# Tuning a nanobody against Bacillus subtilis YozC

The surface this nanobody covered on YozC, an uncharacterized Bacillus subtilis protein, was a stretch of β-strands bearing exposed aromatic rings, bordered by loops and a helical tryptophan.

Target sequence: MIHKNWLEKETIKKVKCVQTNAKKYIVNRVLTPGKEYEVKNETEEFLFVVDNTNKVGGYYKEYFEEM

Starting nanobody: QLQLVESGGGLVQAGGSMRLSCAASGSISGYFMGWHRQAPGKQRELVAAIRGSSAVYDDSVKGRFTISRDNTKNTVYLQMNSLKVEDTAVYYCARLKPHSLDVEYWGQGTQVTVSS

This is the structural model for those sequences.
Amino acid sequence: MIHKNWLEKETIKKVKCVQTNAKKYIVNRVLTPGKEYEVKNETEEFLFVVDNTNKVGGYYKEYFEEM
Amino acid sequence: QLQLVESGGGLVQAGGSMRLSCAASGSISGYFMGWHRQAPGKQRELVAAIRGSSAVYDDSVKGRFTISRDNTKNTVYLQMNSLKVEDTAVYYCARLKPHSLDVEYWGQGTQVTVSS
Repeated sequence: MIHKNWLEKETIKKVKCVQTNAKKYIVNRVLTPGKEYEVKNETEEFLFVVDNTNKVGGYYKEYFEEM
Repeated sequence: QLQLVESGGGLVQAGGSMRLSCAASGSISGYFMGWHRQAPGKQRELVAAIRGSSAVYDDSVKGRFTISRDNTKNTVYLQMNSLKVEDTAVYYCARLKPHSLDVEYWGQGTQVTVSS
């Protein structure tokens, strides 16, 4: 699996999805508002979380709030 | 049909530097572009990805490799410094699926060999 190393990394923090329709993208198939997600990596603009497919994806930070 | 062509690979001594280039036949703007590598006997792994001005790295290369892009040339770069023998691999350029680290398009690959 190409992204297995990041899936198995220690979680940096947890975040809560608060919306799925921002930044011209609708991500409601892979994120659910109200659900918590484990962050595996982070950039200035993106959180890399284990999404509903059990794979690491890169999402704009505005989909989430800090816990 | 997007085509990705890597160049810049070769033989380099440990501690050395090398820069890879990836020319895309179409726009790379708005996509995660990635560099992956496959060492002998191992699975292909993501090394670095970039979208917009945000770059992210695998821990094994953080601080040594820098991914960058030039949208006007549809080109992605990987600057590799402080190379180690374990960096020996075929390096692939990739355009990733939206919001996923899964690959949509692969390049042909370029060999990087780091000698001690």

Nothing was assayed; all structures and effects on binding were predicted by a model. Numbering is sequential along each chain and follows no antibody scheme.

At the outset, binder Phe32 in CDR1 lay on target Phe46 and Phe48. CDR2 reached across to target Thr43 and Glu45, while CDR3 spanned from target Tyr25 to Trp6.

## Mutant 1: R51I, S53G, H99F and V103A

The takeaway for these four mutations was that predicted binding held about steady, and the starting design remained the current lead. In CDR2, Ile51 gave up arginine's hydrogen bond to target Tyr25 and lay against Phe46 and Phe48. In CDR3, Phe99 added target Tyr60. Binder positions 53 and 103 made little contact either way, while Phe32 lost its packing. Gains and losses may have cancelled.

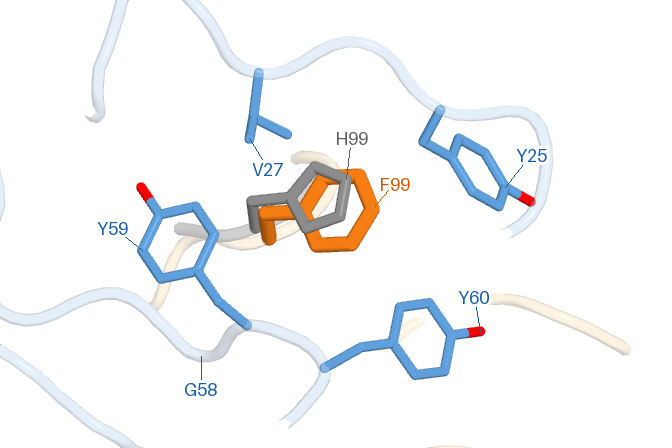
H99F is shown with the old side chain gray, the new one orange, and target Tyr25, Val27, Gly58, Tyr59 and Tyr60 blue. Here and below, any dashes link polar atoms that lie close in one sampled model; the text goes by what most predictions agree on, which may be fewer bonds.

## Mutant 2: L101H

For L101H, predicted binding was slightly lower. Leu101 in CDR3 had nestled among target His3, Trp6, Phe48 and Val56. The mutant could not be placed reliably, but a polar imidazole plausibly suited this largely greasy patch less well.

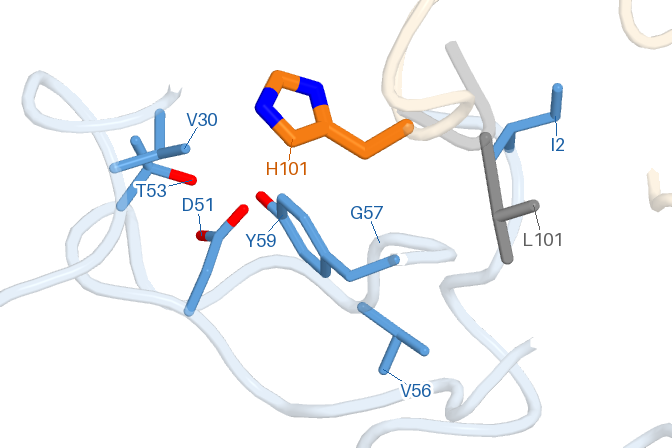
L101H is shown with target residues including Ile2, Val56, Gly57 and Tyr59.

## Mutant 3: V56M

Grafting V56M onto the current lead loosened its modelled grip. The binder's Val56, in CDR2, had sat against target Trp6, Asn41, Thr43 and Phe48. Methionine gave no dependable pose; I suspect the site had little room beyond a valine.

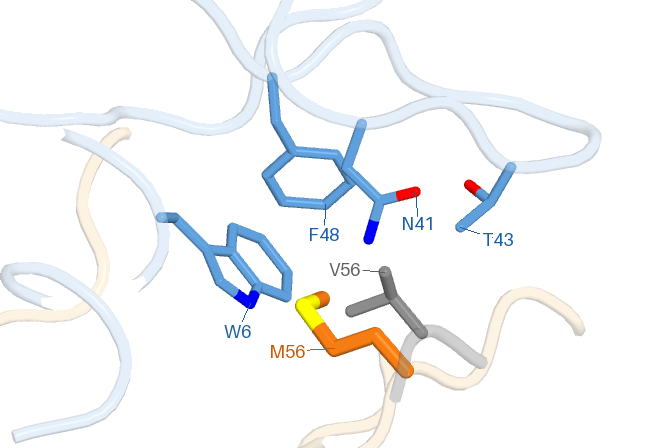
V56M is shown beside target Trp6, Asn41, Thr43 and Phe48.

## Mutant 4: S54Q

With S54Q, predicted binding improved slightly, and this mutant became the current lead. Ser54 in CDR2 had touched target Thr43 and Phe46 and hydrogen-bonded to Glu45. Glutamine lay along target Thr43 through Phe46, hydrogen-bonding to Thr43 and the backbone of Glu44 and Glu45. Its longer reach probably let the amide engage more of this polar loop.

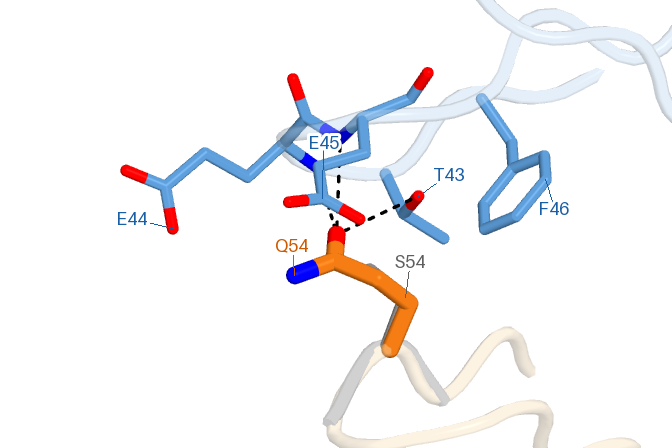
S54Q is shown with target Thr43, Glu44, Glu45 and Phe46.

## Mutant 5: F32W

For F32W, computed binding was lower. Binder Phe32 had rested on target Phe46 and Phe48, and the tryptophan mutant found no convincing pose. The larger indole may have been hard to accommodate among the neighbours it had here.

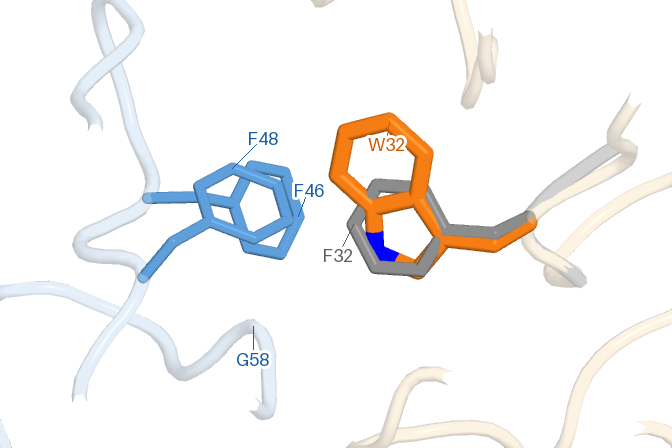
F32W is shown against target Phe46, Phe48 and Gly58.

## Mutant 6: F32V

Putting F32V into the current lead greatly loosened its predicted grip. No trustworthy complex emerged, but a short, branched valine presumably could not reach across target Phe46 and Phe48 as the phenyl ring had.

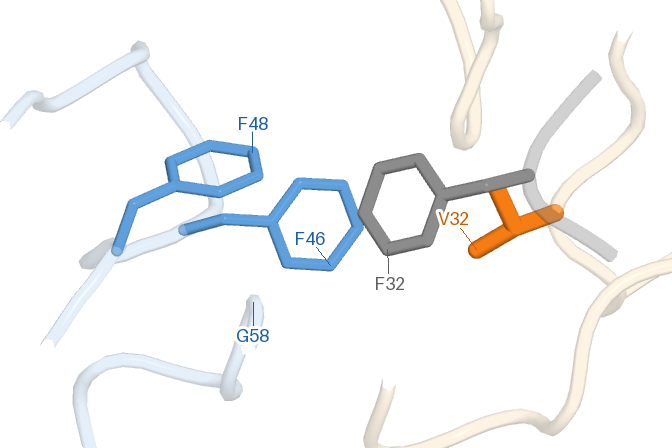
F32V is shown near target Phe46, Phe48 and Gly58.

## Mutant 7: R51G

The takeaway for R51G was a sharp deterioration in predicted binding. Binder Arg51 had hydrogen-bonded to target Tyr25 and leaned on Phe46. The mutant's placement was uncertain, but glycine offered no side chain to cover those rings and may also have made CDR2 more flexible.

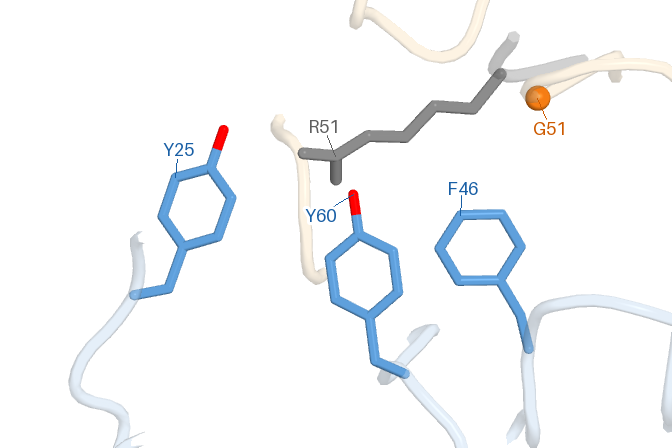
R51G is shown with target Tyr25, Phe46 and Tyr60.

## Mutant 8: F32M

For F32M, expected binding was lower. Again there was no reliable pose to inspect. Since methionine is also hydrophobic, I inferred that target Phe46 and Phe48 preferred a flat, rigid partner to a flexible chain.

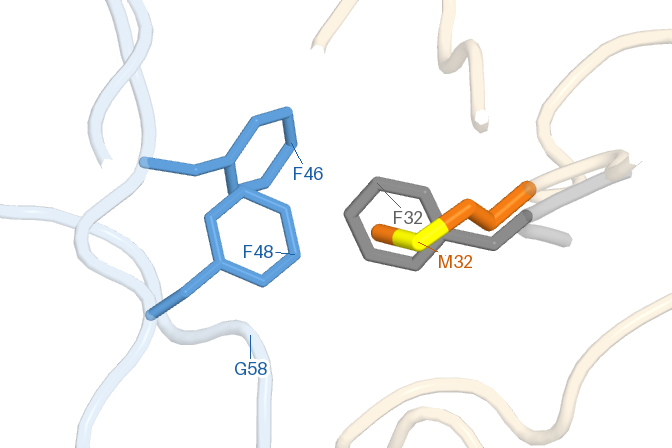
F32M is shown beside target Phe46, Phe48 and Gly58.

## Mutant 9: H99F

Grafting H99F alone onto the current lead improved its modelled grip, and the mutation was carried forward with S54Q. Binder His99 had contacted target Tyr25, Val27 and Tyr59. Phenylalanine kept these, reached Tyr60 and made a main-chain hydrogen bond with Gly58. Elsewhere, binder His36 met target Ile2. A less polar ring at position 99 probably matched the tyrosine-lined site better.

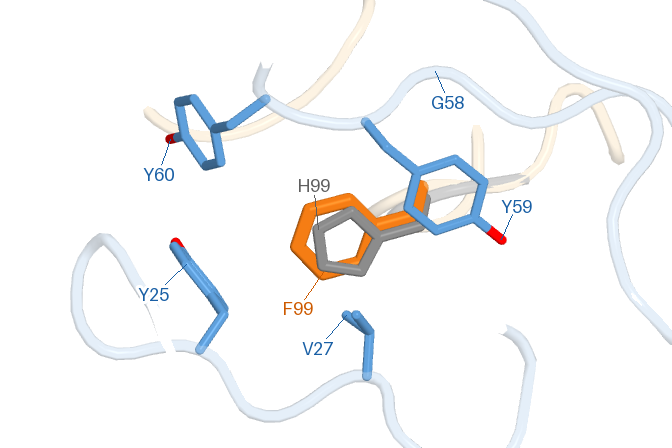
H99F is shown among target Tyr25, Val27, Gly58, Tyr59 and Tyr60.

## Mutant 10: A55N

With A55N, predicted binding deteriorated severely. Ala55 in CDR2 had only grazed target Thr43, and the mutant could not be positioned with confidence, so the contacts did not explain the loss.

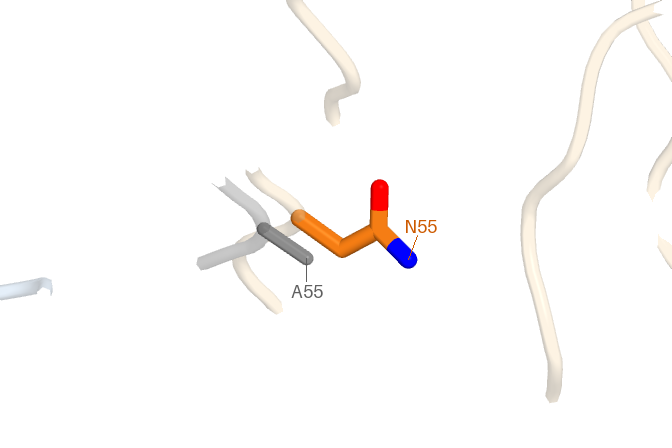
A55N is shown with no target residue close enough to draw.

## Mutant 11: F99I

For F99I, computed binding was lower. Isoleucine retained target Tyr25, Tyr59 and the main-chain bond to Gly58, but lost Val27 and Tyr60. Binder Arg51, Gln54 and Asp58 also shed some packing, although Leu46 gained target His3. A branched aliphatic group apparently could not span the site as the ring had.

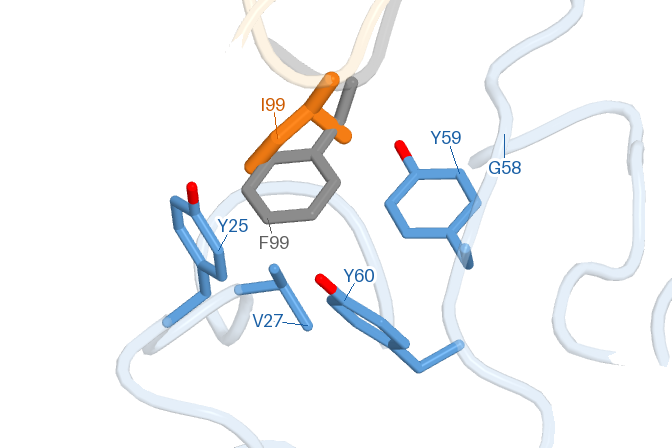
F99I is shown with target Tyr25, Val27, Gly58, Tyr59 and Tyr60.

## Mutant 12: R51Y

Adding R51Y to the current lead loosened its predicted grip. Tyrosine stayed on target Phe46 but lost arginine's hydrogen bond to Tyr25. The binder's framework contacts also shifted, leaving target Trp6 and picking up Met1. Giving up Tyr25 without a new local partner may have been the cost.

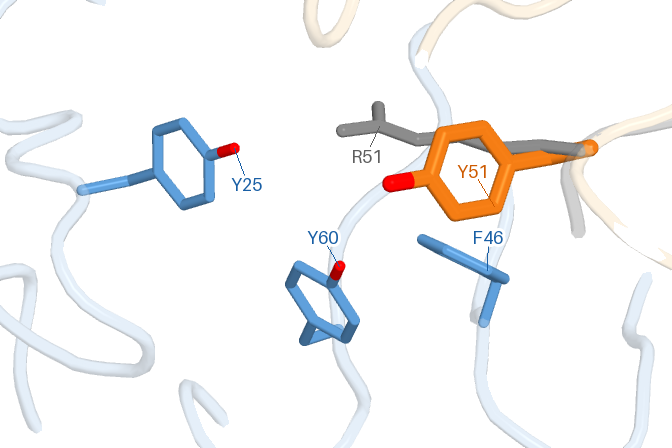
R51Y is shown beside target Tyr25, Phe46 and Tyr60.

## Mutant 13: A55H

The takeaway for A55H was that predicted binding fell steeply. Alanine's marginal contact with target Thr43 again explained little, and histidine yielded no credible pose. With asparagine also costly, I suspect CDR2 needed a small residue here to hold its shape.

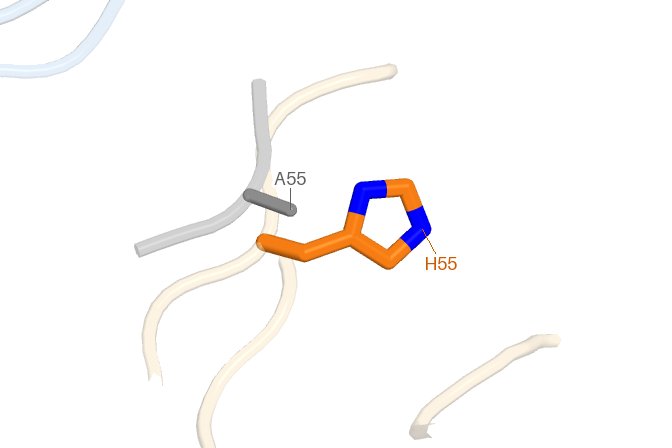
A55H is shown without target residues, none being near enough to draw.

## Mutant 14: V56I

For V56I, modelled binding was far lower. Isoleucine added just one methylene where valine had fitted against target Trp6, Asn41, Thr43 and Phe48, yet no reliable complex resulted. Together with methionine, this suggested a tight size limit.

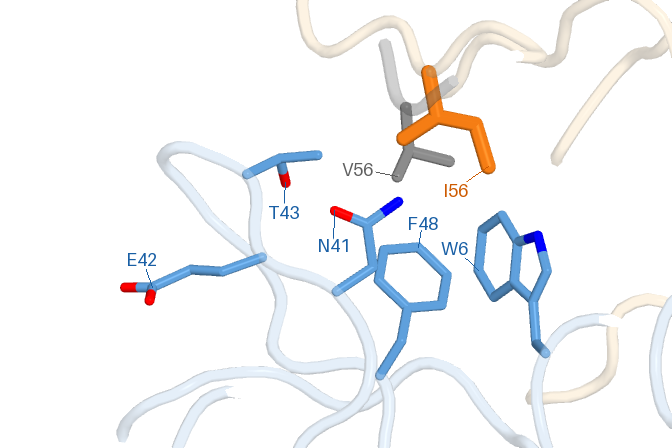
V56I is shown with target Trp6, Asn41, Glu42, Thr43 and Phe48.

## Mutant 15: F32W

Grafting F32W onto the current lead, now carrying Phe99, probably loosened its predicted grip. Tryptophan covered target Phe46 and Phe48 just as phenylalanine had. Binder Leu46 gained target His3, but binder Arg51, Asp58 and Leu101 lost their packing against target Phe46, Trp6 and Val56, respectively. The extra bulk may have displaced its neighbours.

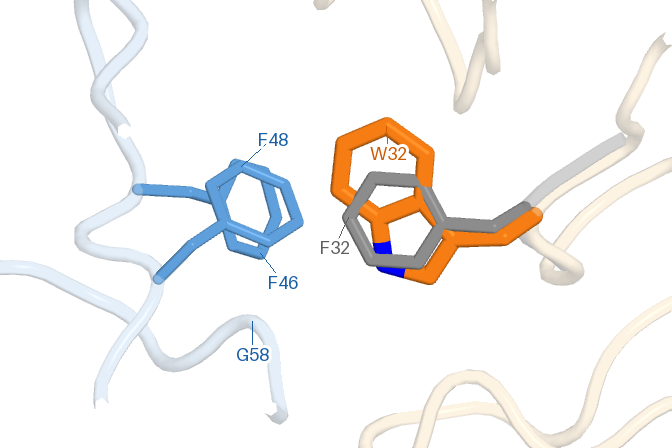
F32W is shown next to target Phe46, Phe48 and Gly58.

## Mutant 16: F32W, R51F, Q54S and L96M

With these four mutations together, predicted binding improved, and all passed into the current lead. Binder Trp32 kept target Phe46 and Phe48 while adding packing against Gly58 and a hydrogen bond to its backbone. Binder Phe51 stayed on target Phe46 and traded the hydrogen bond to Tyr25 for packing against Tyr25 and Tyr60. The restored Ser54 held less of the target loop, keeping Glu45 and Phe46, and position 96 in CDR3 made no lasting contact before or after.

Tryptophan had not helped alone, so perhaps replacing Arg51 let it settle against their shared aromatic patch. No mutant isolated that pairing, however, and the credit belonged to the set.

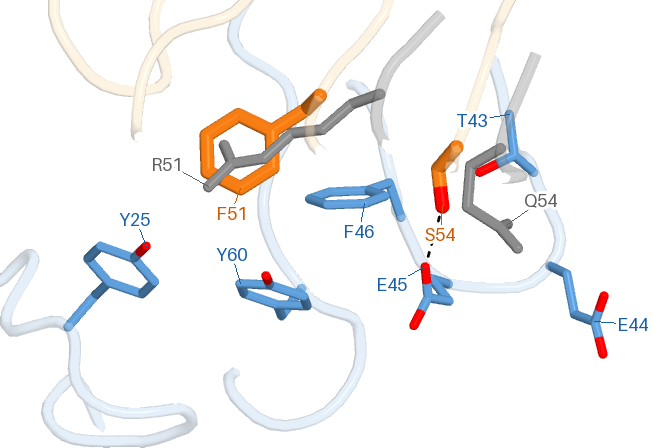
Q54S and R51F are shown with target Tyr25, Thr43, Glu44, Glu45, Phe46 and Tyr60.

## Mutant 17: F99R

For F99R, expected binding was far lower. Binder Phe99 had sat among target Tyr25, Val27, Tyr59 and Tyr60. Arginine left the pose unresolved, plausibly because it brought a flexible, charged group into a site suited to a neutral ring.

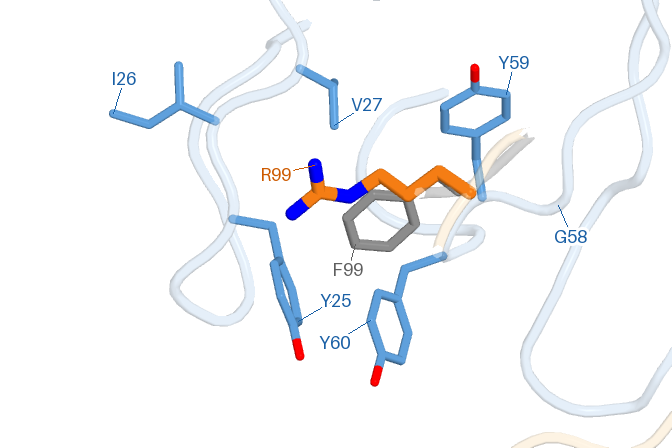
F99R is shown with target residues including Tyr25, Val27, Tyr59 and Tyr60.

## Mutant 18: F51I

Introducing F51I into the current lead greatly loosened its computed grip. The phenyl ring had bridged target Tyr25, Phe46 and Tyr60; isoleucine, which gave no dependable pose, was probably too short to do so. It had been tolerated in mutant 1, but there the accompanying mutations could have masked a cost.

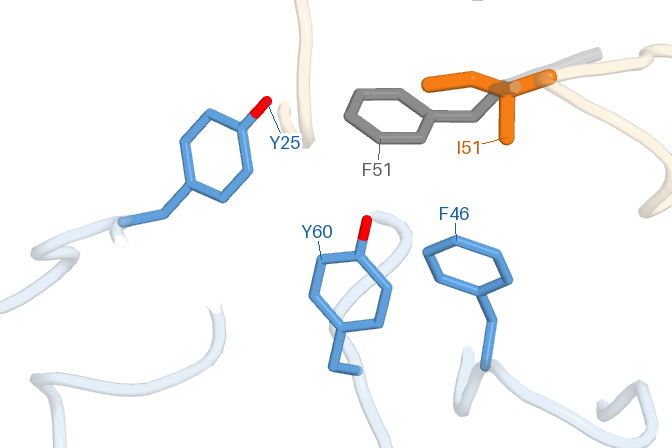
F51I is shown against target Tyr25, Phe46 and Tyr60.

## Mutant 19: V103A

The takeaway for V103A was that predicted binding improved, making this the current lead. Val103 in CDR3 had only brushed target His3, alanine made no persistent contact, and binder Gln43 lost its packing on target Met1. The contacts did not account for the gain.

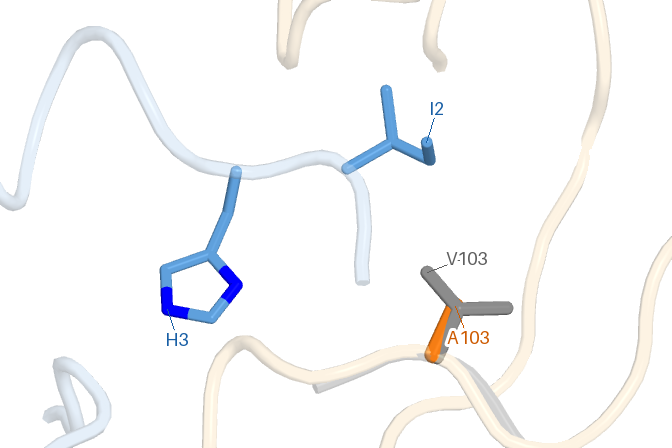
V103A is shown near target Ile2 and His3.

## What YozC wants from a binder

Mutant 19 was the best overall, differing from the start by F32W, R51F, L96M, H99F and V103A. Its predicted binding was far better than the starting design's, with moderate confidence in the modelled interface.

Final nanobody: QLQLVESGGGLVQAGGSMRLSCAASGSISGYWMGWHRQAPGKQRELVAAIFGSSAVYDDSVKGRFTISRDNTKNTVYLQMNSLKVEDTAVYYCARMKPFSLDAEYWGQGTQVTVSS

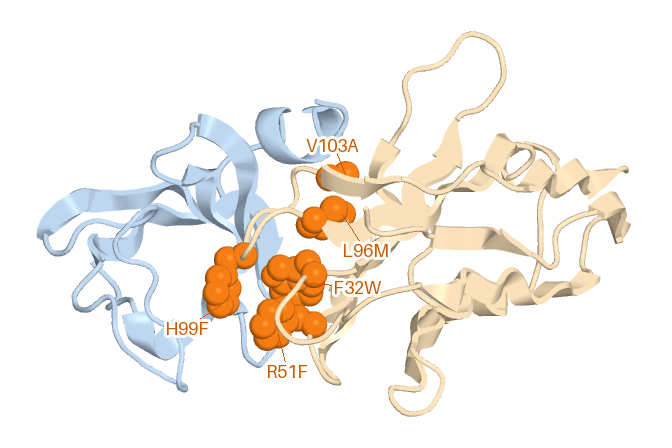
The whole final complex is shown with the target pale blue, the binder pale orange and side chains that differ from the start as orange spheres.

The predictions favored aromatic rings over the target's aromatic face. Binder Phe99 suited the site at target Tyr25, Val27 and Tyr59 better than histidine, isoleucine or arginine. Binder Trp32 over target Phe46, Phe48 and Gly58, and binder Phe51 against target Tyr25, Phe46 and Tyr60, were favored as part of a combined change.

Around that core, the predictions favored keeping the binder's compact Val56 and hydrophobic Leu101 against target Trp6 and Phe48, with alanine at binder positions 55 and 103. The rim was polar: serine or glutamine at binder position 54 hydrogen-bonded to the target's Glu45 loop, and binder Asp59 and Asp102, never varied, formed salt bridges with target Lys9 and Lys55.

On the binder, the predictions argued against enlarging Ala55 or Val56, removing the ring at position 32 or 99, introducing Trp32 on its own, or making a lone change to glycine, isoleucine or tyrosine at position 51.